Biochemist: The target is the tail terminator from Corynebacterium: MREADPQAQKAFIDLLHRICGGIRVSTRYPRQPKFPHVVVTRVGGATPNRITDAATMSVQVYAETEYEAEQVAGLIRQALRDESWRGMRLSGHRLRGWREYAAPQRFLDPDRENLVRFQYSGQLLISLLTNQ

The starting minibinder is: MSKAKKELNEILDKLEELSKDVNEEDFKDLKKLYEKLVKADVEDLKDVEKYQKDFEKFYKKYKKRKAQ

Structure prediction before any mutation:
Amino acid sequence: MREADPQAQKAFIDLLHRICGGIRVSTRYPRQPKFPHVVVTRVGGATPNRITDAATMSVQVYAETEYEAEQVAGLIRQALRDESWRGMRLSGHRLRGWREYAAPQRFLDPDRENLVRFQYSGQLLISLLTNQ
Amino acid sequence: MSKAKKELNEILDKLEELSKDVNEEDFKDLKKLYEKLVKADVEDLKDVEKYQKDFEKFYKKYKKRKAQ
Repeated sequence: MREADPQAQKAFIDLLHRICGGIRVSTRYPRQPKFPHVVVTRVGGATPNRITDAATMSVQVYAETEYEAEQVAGLIRQALRDESWRGMRLSGHRLRGWREYAAPQRFLDPDRENLVRFQYSGQLLISLLTNQ
Repeated sequence: MSKAKKELNEILDKLEELSKDVNEEDFKDLKKLYEKLVKADVEDLKDVEKYQKDFEKFYKKYKKRKAQ
């Protein structure tokens, strides 16, 4: 497993598209954003056992109103916590679960006065395939 | 989630936990079974019964080694 594994970020985006259809999601804040927009990044992780990656994921929801940002963050939270997707195969990985750290919370963004940001984080548990 | 999928996830959970505390020979067997289950298409309980038997066979072997 390489540090800052891009496979975890891709798998998470694919999962979000499957369980939260219609959201705009990327790994970086876009140069010309359309709102609402979601940025996801792997910010750390652990190897809880020899066959699982526990990728710490940051979910940042940007919108022009607090209502819209909170609604999108809540949609993502509900879908991830539902875990009906648990065991789904995406991009060569079996997605094994989500461990939430805390409910989404509003963050002030001093550089973007007209935007509201909600942050949500947890660990995405991903199976490792070692046929290489 | 169907009952079959829940039972498959339970087997995967057990293998993930056991992977922390197995020697290399047992890990080789564990990994083989895990990869089989990761790739499995499970629709009903008959599909799972086969994998439950595979797990029980692995677990019995593992328990015998650990008791020594």

Structural biologist: Every structure and outcome here comes from comparing computed predictions, not from measurement.

Biochemist: What do the binder swaps S19L, K20R and A40K do?

Structural biologist: Ser19 hydrogen-bonds to the target's Arg50 backbone and touches its Ile51, Lys20 meets target Asn49, and Ala40's backbone bonds to target Arg94. The mutant is predicted to be deleterious. No reliable pose emerges to explain why, and the start remains the incumbent, our best so far.

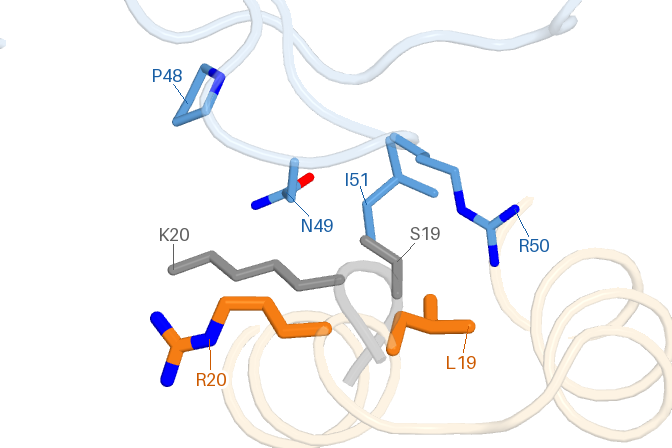
S19L and K20R near target Asn49, Arg50 and Ile51, with old side chains gray, new ones orange and target residues blue. Only one of the repeated predictions is pictured each time, with dashes for its possible hydrogen bonds; the text follows the consensus of the predictions, so the two can differ.

Biochemist: What about F27Y?

Structural biologist: Phe27 lies against target Arg50 and Ile51. The swap is predicted to be neutral, so the incumbent stays. Tyrosine keeps both contacts, suggesting its hydroxyl adds little.

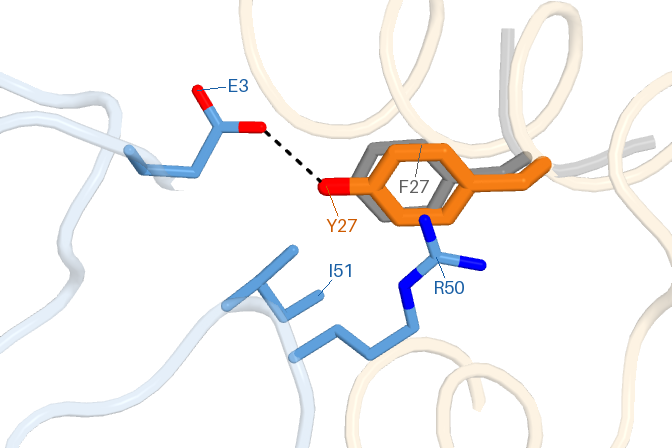
F27Y beside target Arg50 and Ile51.

Biochemist: And E16Q, S19Q and K31T?

Structural biologist: Glu16 forms a salt bridge with target Arg96 and, like Ser19, touches target Ile51; Lys31 bonds to target Thr130's backbone. The calculation strongly disfavors this mutant. Its placement is uncertain, though losing the salt bridge may contribute.

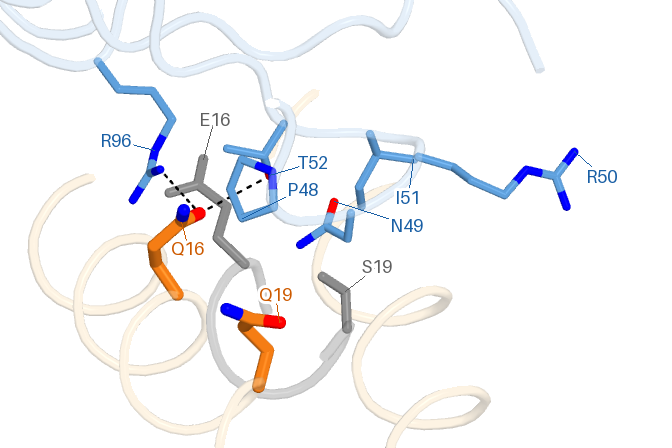
E16Q and S19Q near target Ile51 and Arg96.

Biochemist: How about N9Q, Y34M and D41A?

Structural biologist: Asn9 hydrogen-bonds to target Arg86 and Arg96, Tyr34 rests on target Ile51 and Ser127, and Asp41 grazes target Arg89. Together the swaps are predicted to be highly deleterious. Without a dependable complex, the cause is unclear.

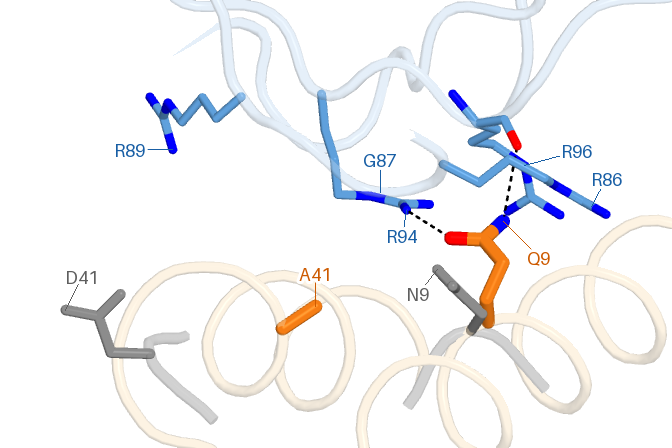
N9Q and D41A with target Arg86, Arg89 and Arg96.

Biochemist: What happens with V22A, K31L and E35S?

Structural biologist: Val22, in a loop, brushes target Arg50, while Lys31 and Glu35 in helix 2 hydrogen-bond to target Thr130. The calculation favors this mutant, which becomes the incumbent. Ala22's backbone now bonds to target Arg50, Leu31 skims target Ile51, and Ser35 has no steady partner. Perhaps a better-seated loop outweighs the lost bonds, but no swap is isolated.

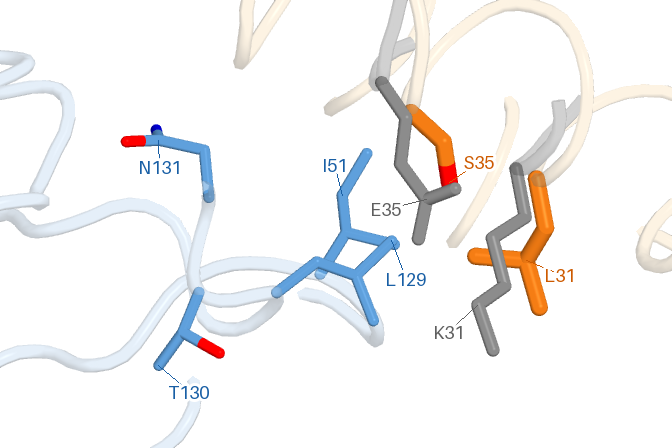
E35S and K31L near target Ile51 and Thr130.

Biochemist: From there, what about L15I, F27Y and A40L?

Structural biologist: Leu15 grazes target Ile51, Phe27 covers target Arg50 and Ile51, and Ala40's backbone meets target Arg94. This combination is strongly disfavored. Those contacts survive, but helix 1 loses its hold on the target's Asn49 and Arg50 backbone. F27Y was neutral earlier, so I suspect the other swaps or their combined effect.

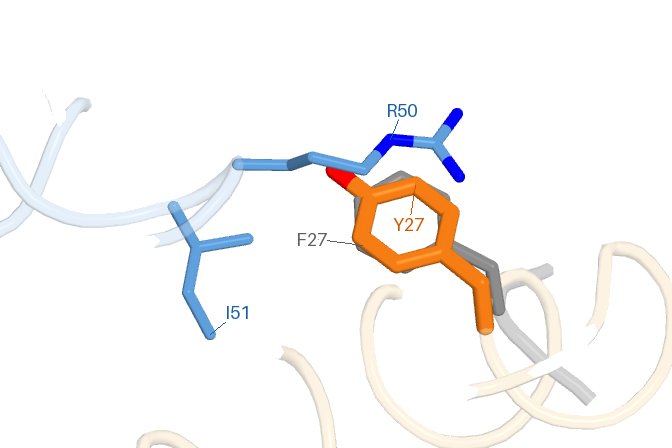
F27Y against target Arg50 and Ile51.

Biochemist: And K5R alone?

Structural biologist: Lys5, in helix 1, only just reaches target Arg86 and Gly87. The swap is predicted to be beneficial and joins the incumbent. Arginine hydrogen-bonds to the target's Ser84 and Arg86 backbones and lies along its Arg86, Gly87 and Met88. The broad guanidinium group probably bridges backbone oxygens better than lysine's amine.

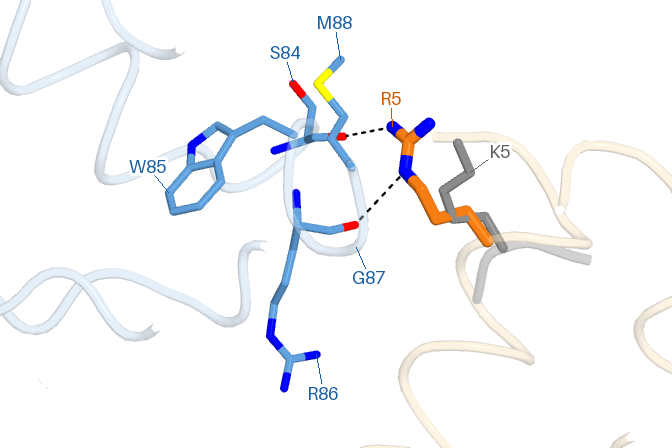
K5R beside target Ser84 through Met88.

Biochemist: What does V38A do?

Structural biologist: Valine nestles against target Ser127 and Leu129, its backbone bonding to target Arg94. Alanine is disfavored by the calculation. It makes only glancing contacts, so valine's bulk likely helps seat the end of helix 2.

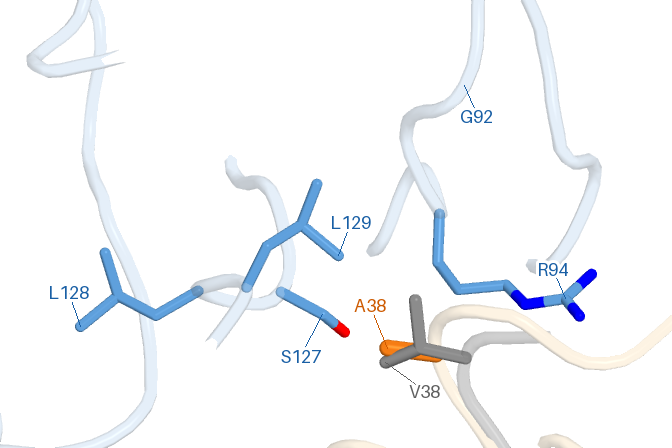
V38A near target Arg94, Ser127 and Leu129.

Biochemist: How do E16H, S19E and Y34V fare?

Structural biologist: All the original residues touch target Ile51, and Glu16 also pairs with target Arg96. The prediction is strongly deleterious. No convincing arrangement appears, possibly because both a charge pair and an aromatic surface are removed.

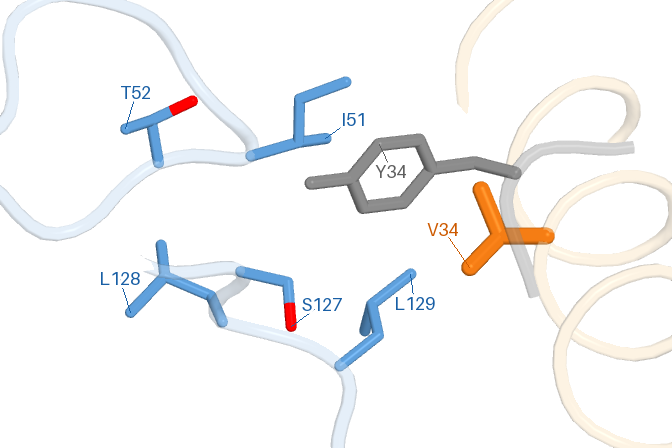
Y34V laid onto the earlier design's pose, near target Ile51 and Ser127.

Biochemist: And L12I, E16Q and L37V?

Structural biologist: Leu12 leans on target Arg94 and Arg96; Leu37's backbone bonds to the former, and Glu16 pairs with the latter. The calculation heavily disfavors the mutant and cannot place it reliably. Lost charge could contribute, as could beta-branched side chains, which suit helices less well.

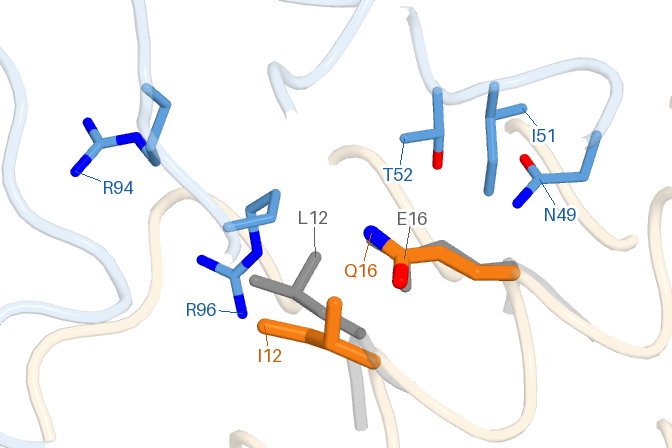
E16Q and L12I near target Ile51, Arg94 and Arg96.

Biochemist: What about L37I by itself?

Structural biologist: Leu37 engages target Arg94 through its backbone. Isoleucine is predicted to be deleterious. That bond persists and others appear, but binder Leu8, Asn9 and Glu16 lose contacts, hinting that branching shifts how the helices fit together.

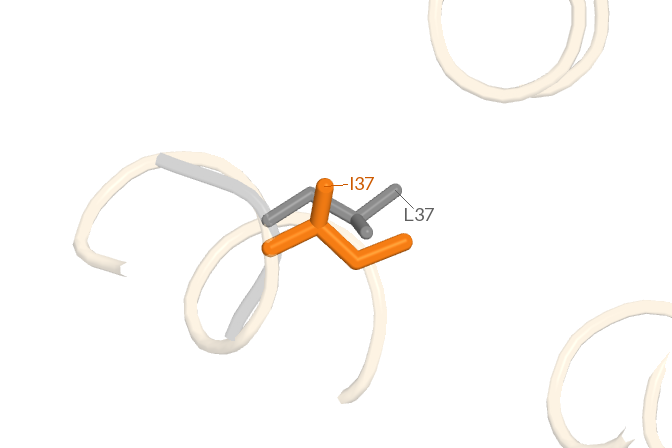
L37I, with no target residue close enough to draw.

Biochemist: Suppose we combine L8Q, E16K, F27N and K39R?

Structural biologist: Leu8 touches target Arg94, Glu16 pairs with target Arg96, Phe27 covers target Arg50 and Ile51, and Lys39 makes fleeting contacts. The set is strongly disfavored. The pose is unresolved, but lysine at 16 might repel target Arg96.

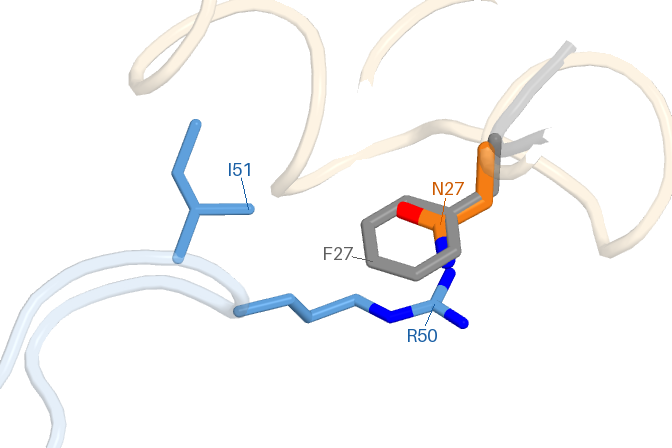
F27N overlaid on the earlier design's pose, beside target Arg50 and Ile51.

Biochemist: And F27L?

Structural biologist: The ring reaches from helix 2 to target Arg50 and Ile51. Replacing it is predicted to be highly deleterious. Leucine holds only the arginine, and binder Asn9 and Ser19 lose hydrogen bonds. Since tyrosine was tolerated alone, spanning this patch seems to take an aromatic ring.

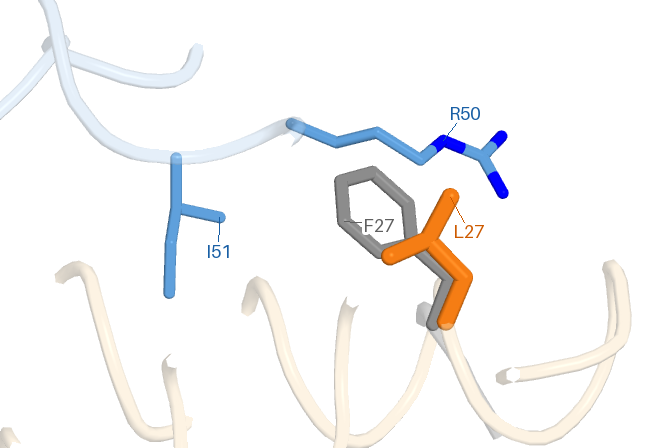
F27L next to target Arg50 and Ile51.

Biochemist: What of R5P, L8G, E16D and L31N?

Structural biologist: Arg5 grips the target's Ser84 loop, Leu8 meets its Arg94, Glu16 its Arg96, and Leu31 skims its Ile51. The calculation strongly disfavors this mutant. There is no trustworthy pose; proline and glycine may destabilize helix 1.

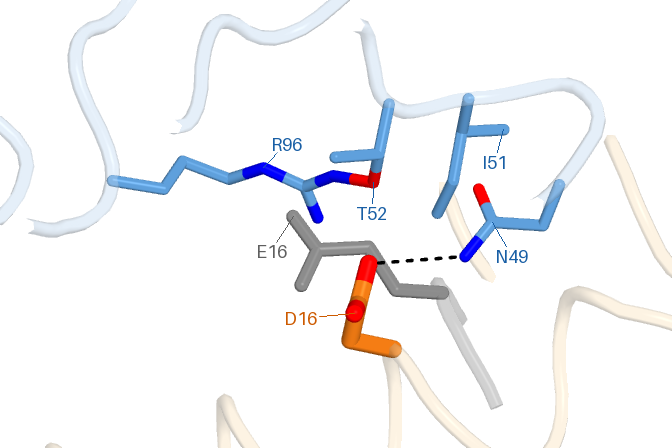
E16D near target Ile51 and Arg96.

Biochemist: How about L12M, L31V, K39N and V42E?

Structural biologist: Leu12 rests on target Arg94 and Arg96, Leu31 skims target Ile51, and Lys39 brushes target Arg89, Arg94 and Asn131. Val42, in helix 3, has no lasting target contact. Predicted to be beneficial, this mutant becomes the incumbent. Met12 keeps both arginines, Val31 meets target Leu129, Asn39 hydrogen-bonds to target Asn131, and Glu42 stays unengaged. A closer fit to the target's C-terminal stretch may explain the gain, though no single swap can be credited.

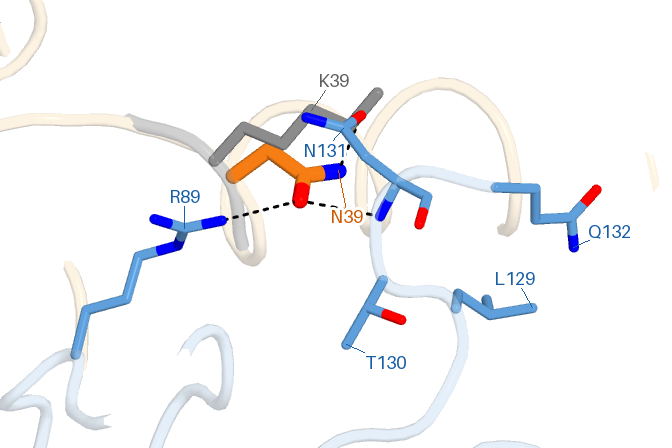
K39N near target Arg89 and Asn131.

Biochemist: What do N9V, L15D and Y34T do?

Structural biologist: Asn9 bonds to target Arg86 and Arg96, Leu15 grazes target Ile51, and Tyr34 covers that isoleucine while bonding to target Ser127. These swaps are heavily disfavored. No clear pose results; losing the amide and the ring plausibly matters.

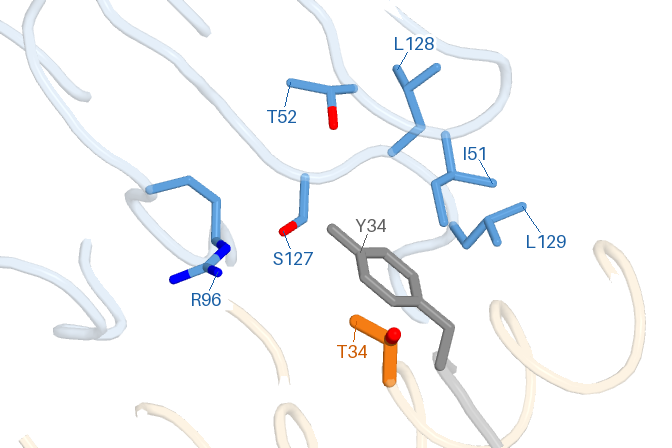
Y34T laid onto the earlier design's pose, near target Ile51 and Ser127.

Biochemist: And E16Y alone?

Structural biologist: Glu16 touches target Ile51 and pairs with target Arg96. Tyrosine is predicted to be strongly deleterious. It lies against target Asn49, Ile51 and Thr52 but forfeits the salt bridge, suggesting extra packing cannot replace the charge.

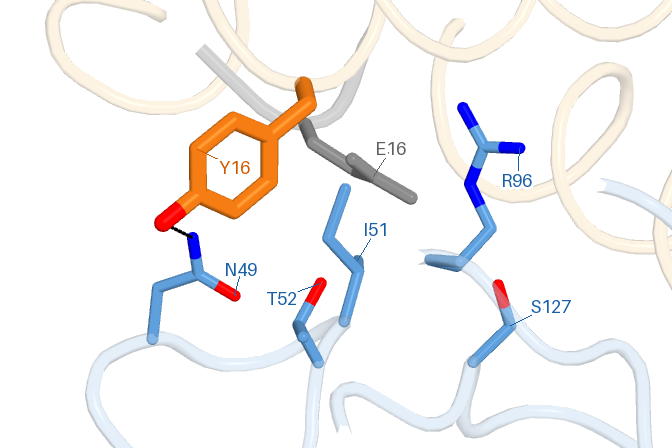
E16Y among target Asn49, Ile51, Thr52 and Arg96.

Biochemist: What about R5Y, E16S, S19T and A40L?

Structural biologist: Arg5 bonds to the target's Ser84 and Arg86 backbones; Glu16, Ser19 and Ala40 meet its Arg96, Ile51 and Arg94, respectively. The calculation strongly disfavors the mutant. Thr19 and Leu40 preserve their contacts, but Tyr5 loses the backbone bonds and Ser16 trades the salt bridge for a hydrogen bond. Either loss could matter.

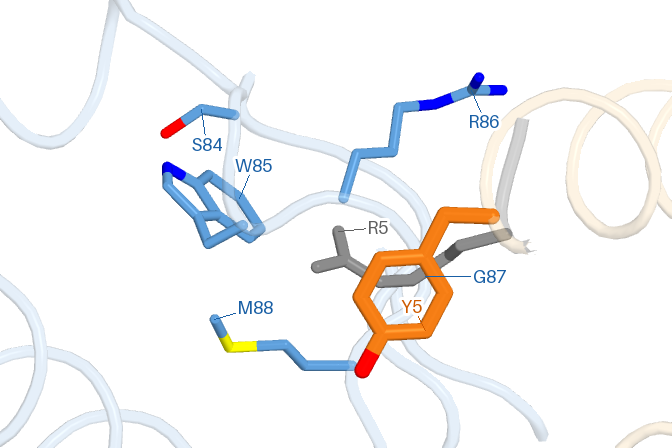
R5Y beside target Ser84 through Met88.

Biochemist: And N9A, K20F, E24L and Y34P?

Structural biologist: Asn9 bonds to target Arg86 and Arg96, Lys20 touches target Asn49, Glu24 pairs with target Arg50, and Tyr34 covers target Ile51 and Ser127. This is predicted to be highly deleterious. The binder finds no credible placement, perhaps because polar partners vanish while proline disrupts helix 2.

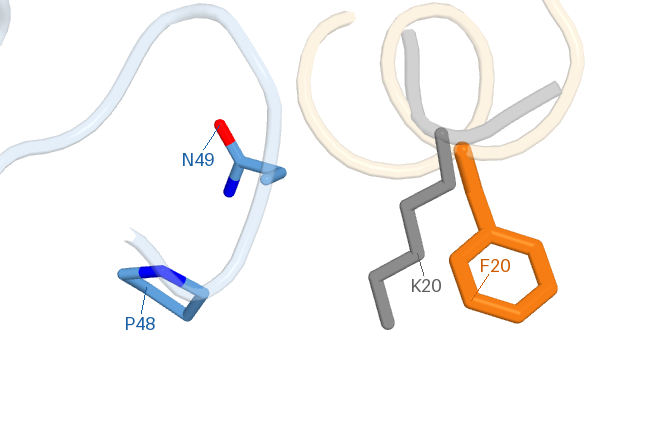
K20F overlaid on the earlier design's pose, near target Pro48 and Asn49.

Biochemist: Which design comes out best?

Structural biologist: The incumbent carrying K5R, L12M, V22A, K31V, E35S, K39N and V42E has a confidently predicted interface and is strongly favored over the start: MSKARKELNEIMDKLEELSKDANEEDFKDLVKLYSKLVNADEEDLKDVEKYQKDFEKFYKKYKKRKAQ

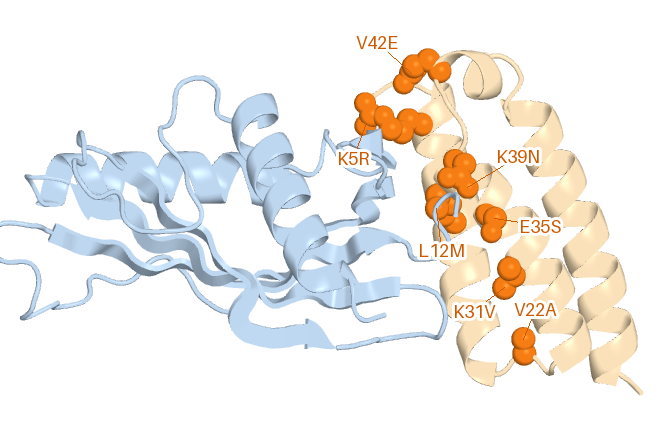
The final complex, with the target pale blue, the binder pale orange and side chains differing from the start as orange spheres.

Biochemist: So what does this target want?

Structural biologist: The predictions favor acidic partners for its arginines: binder Asp13 for target Arg86 and Arg96, Glu24 for target Arg50, and, best supported, Glu16 for target Arg96. They also favor hydrogen-bond donors, binder Arg5 and Asn9, facing the target's backbone around Arg86.

Around target Ile51, they favor aromatic rings at binder positions 27 and probably 34, though the latter never changes alone. Binder Leu8 and Met12 provide nonpolar packing against target Arg94, which also bonds to the binder's backbone where helix 2 ends. There, Leu37 and Val38 are preferred, with polar Asn39 reaching target Asn131.

The predictions argue against removing the charge at 16, shrinking 27 or 38, beta-branching at 37 and, less certainly, putting proline or glycine in the contacting helices.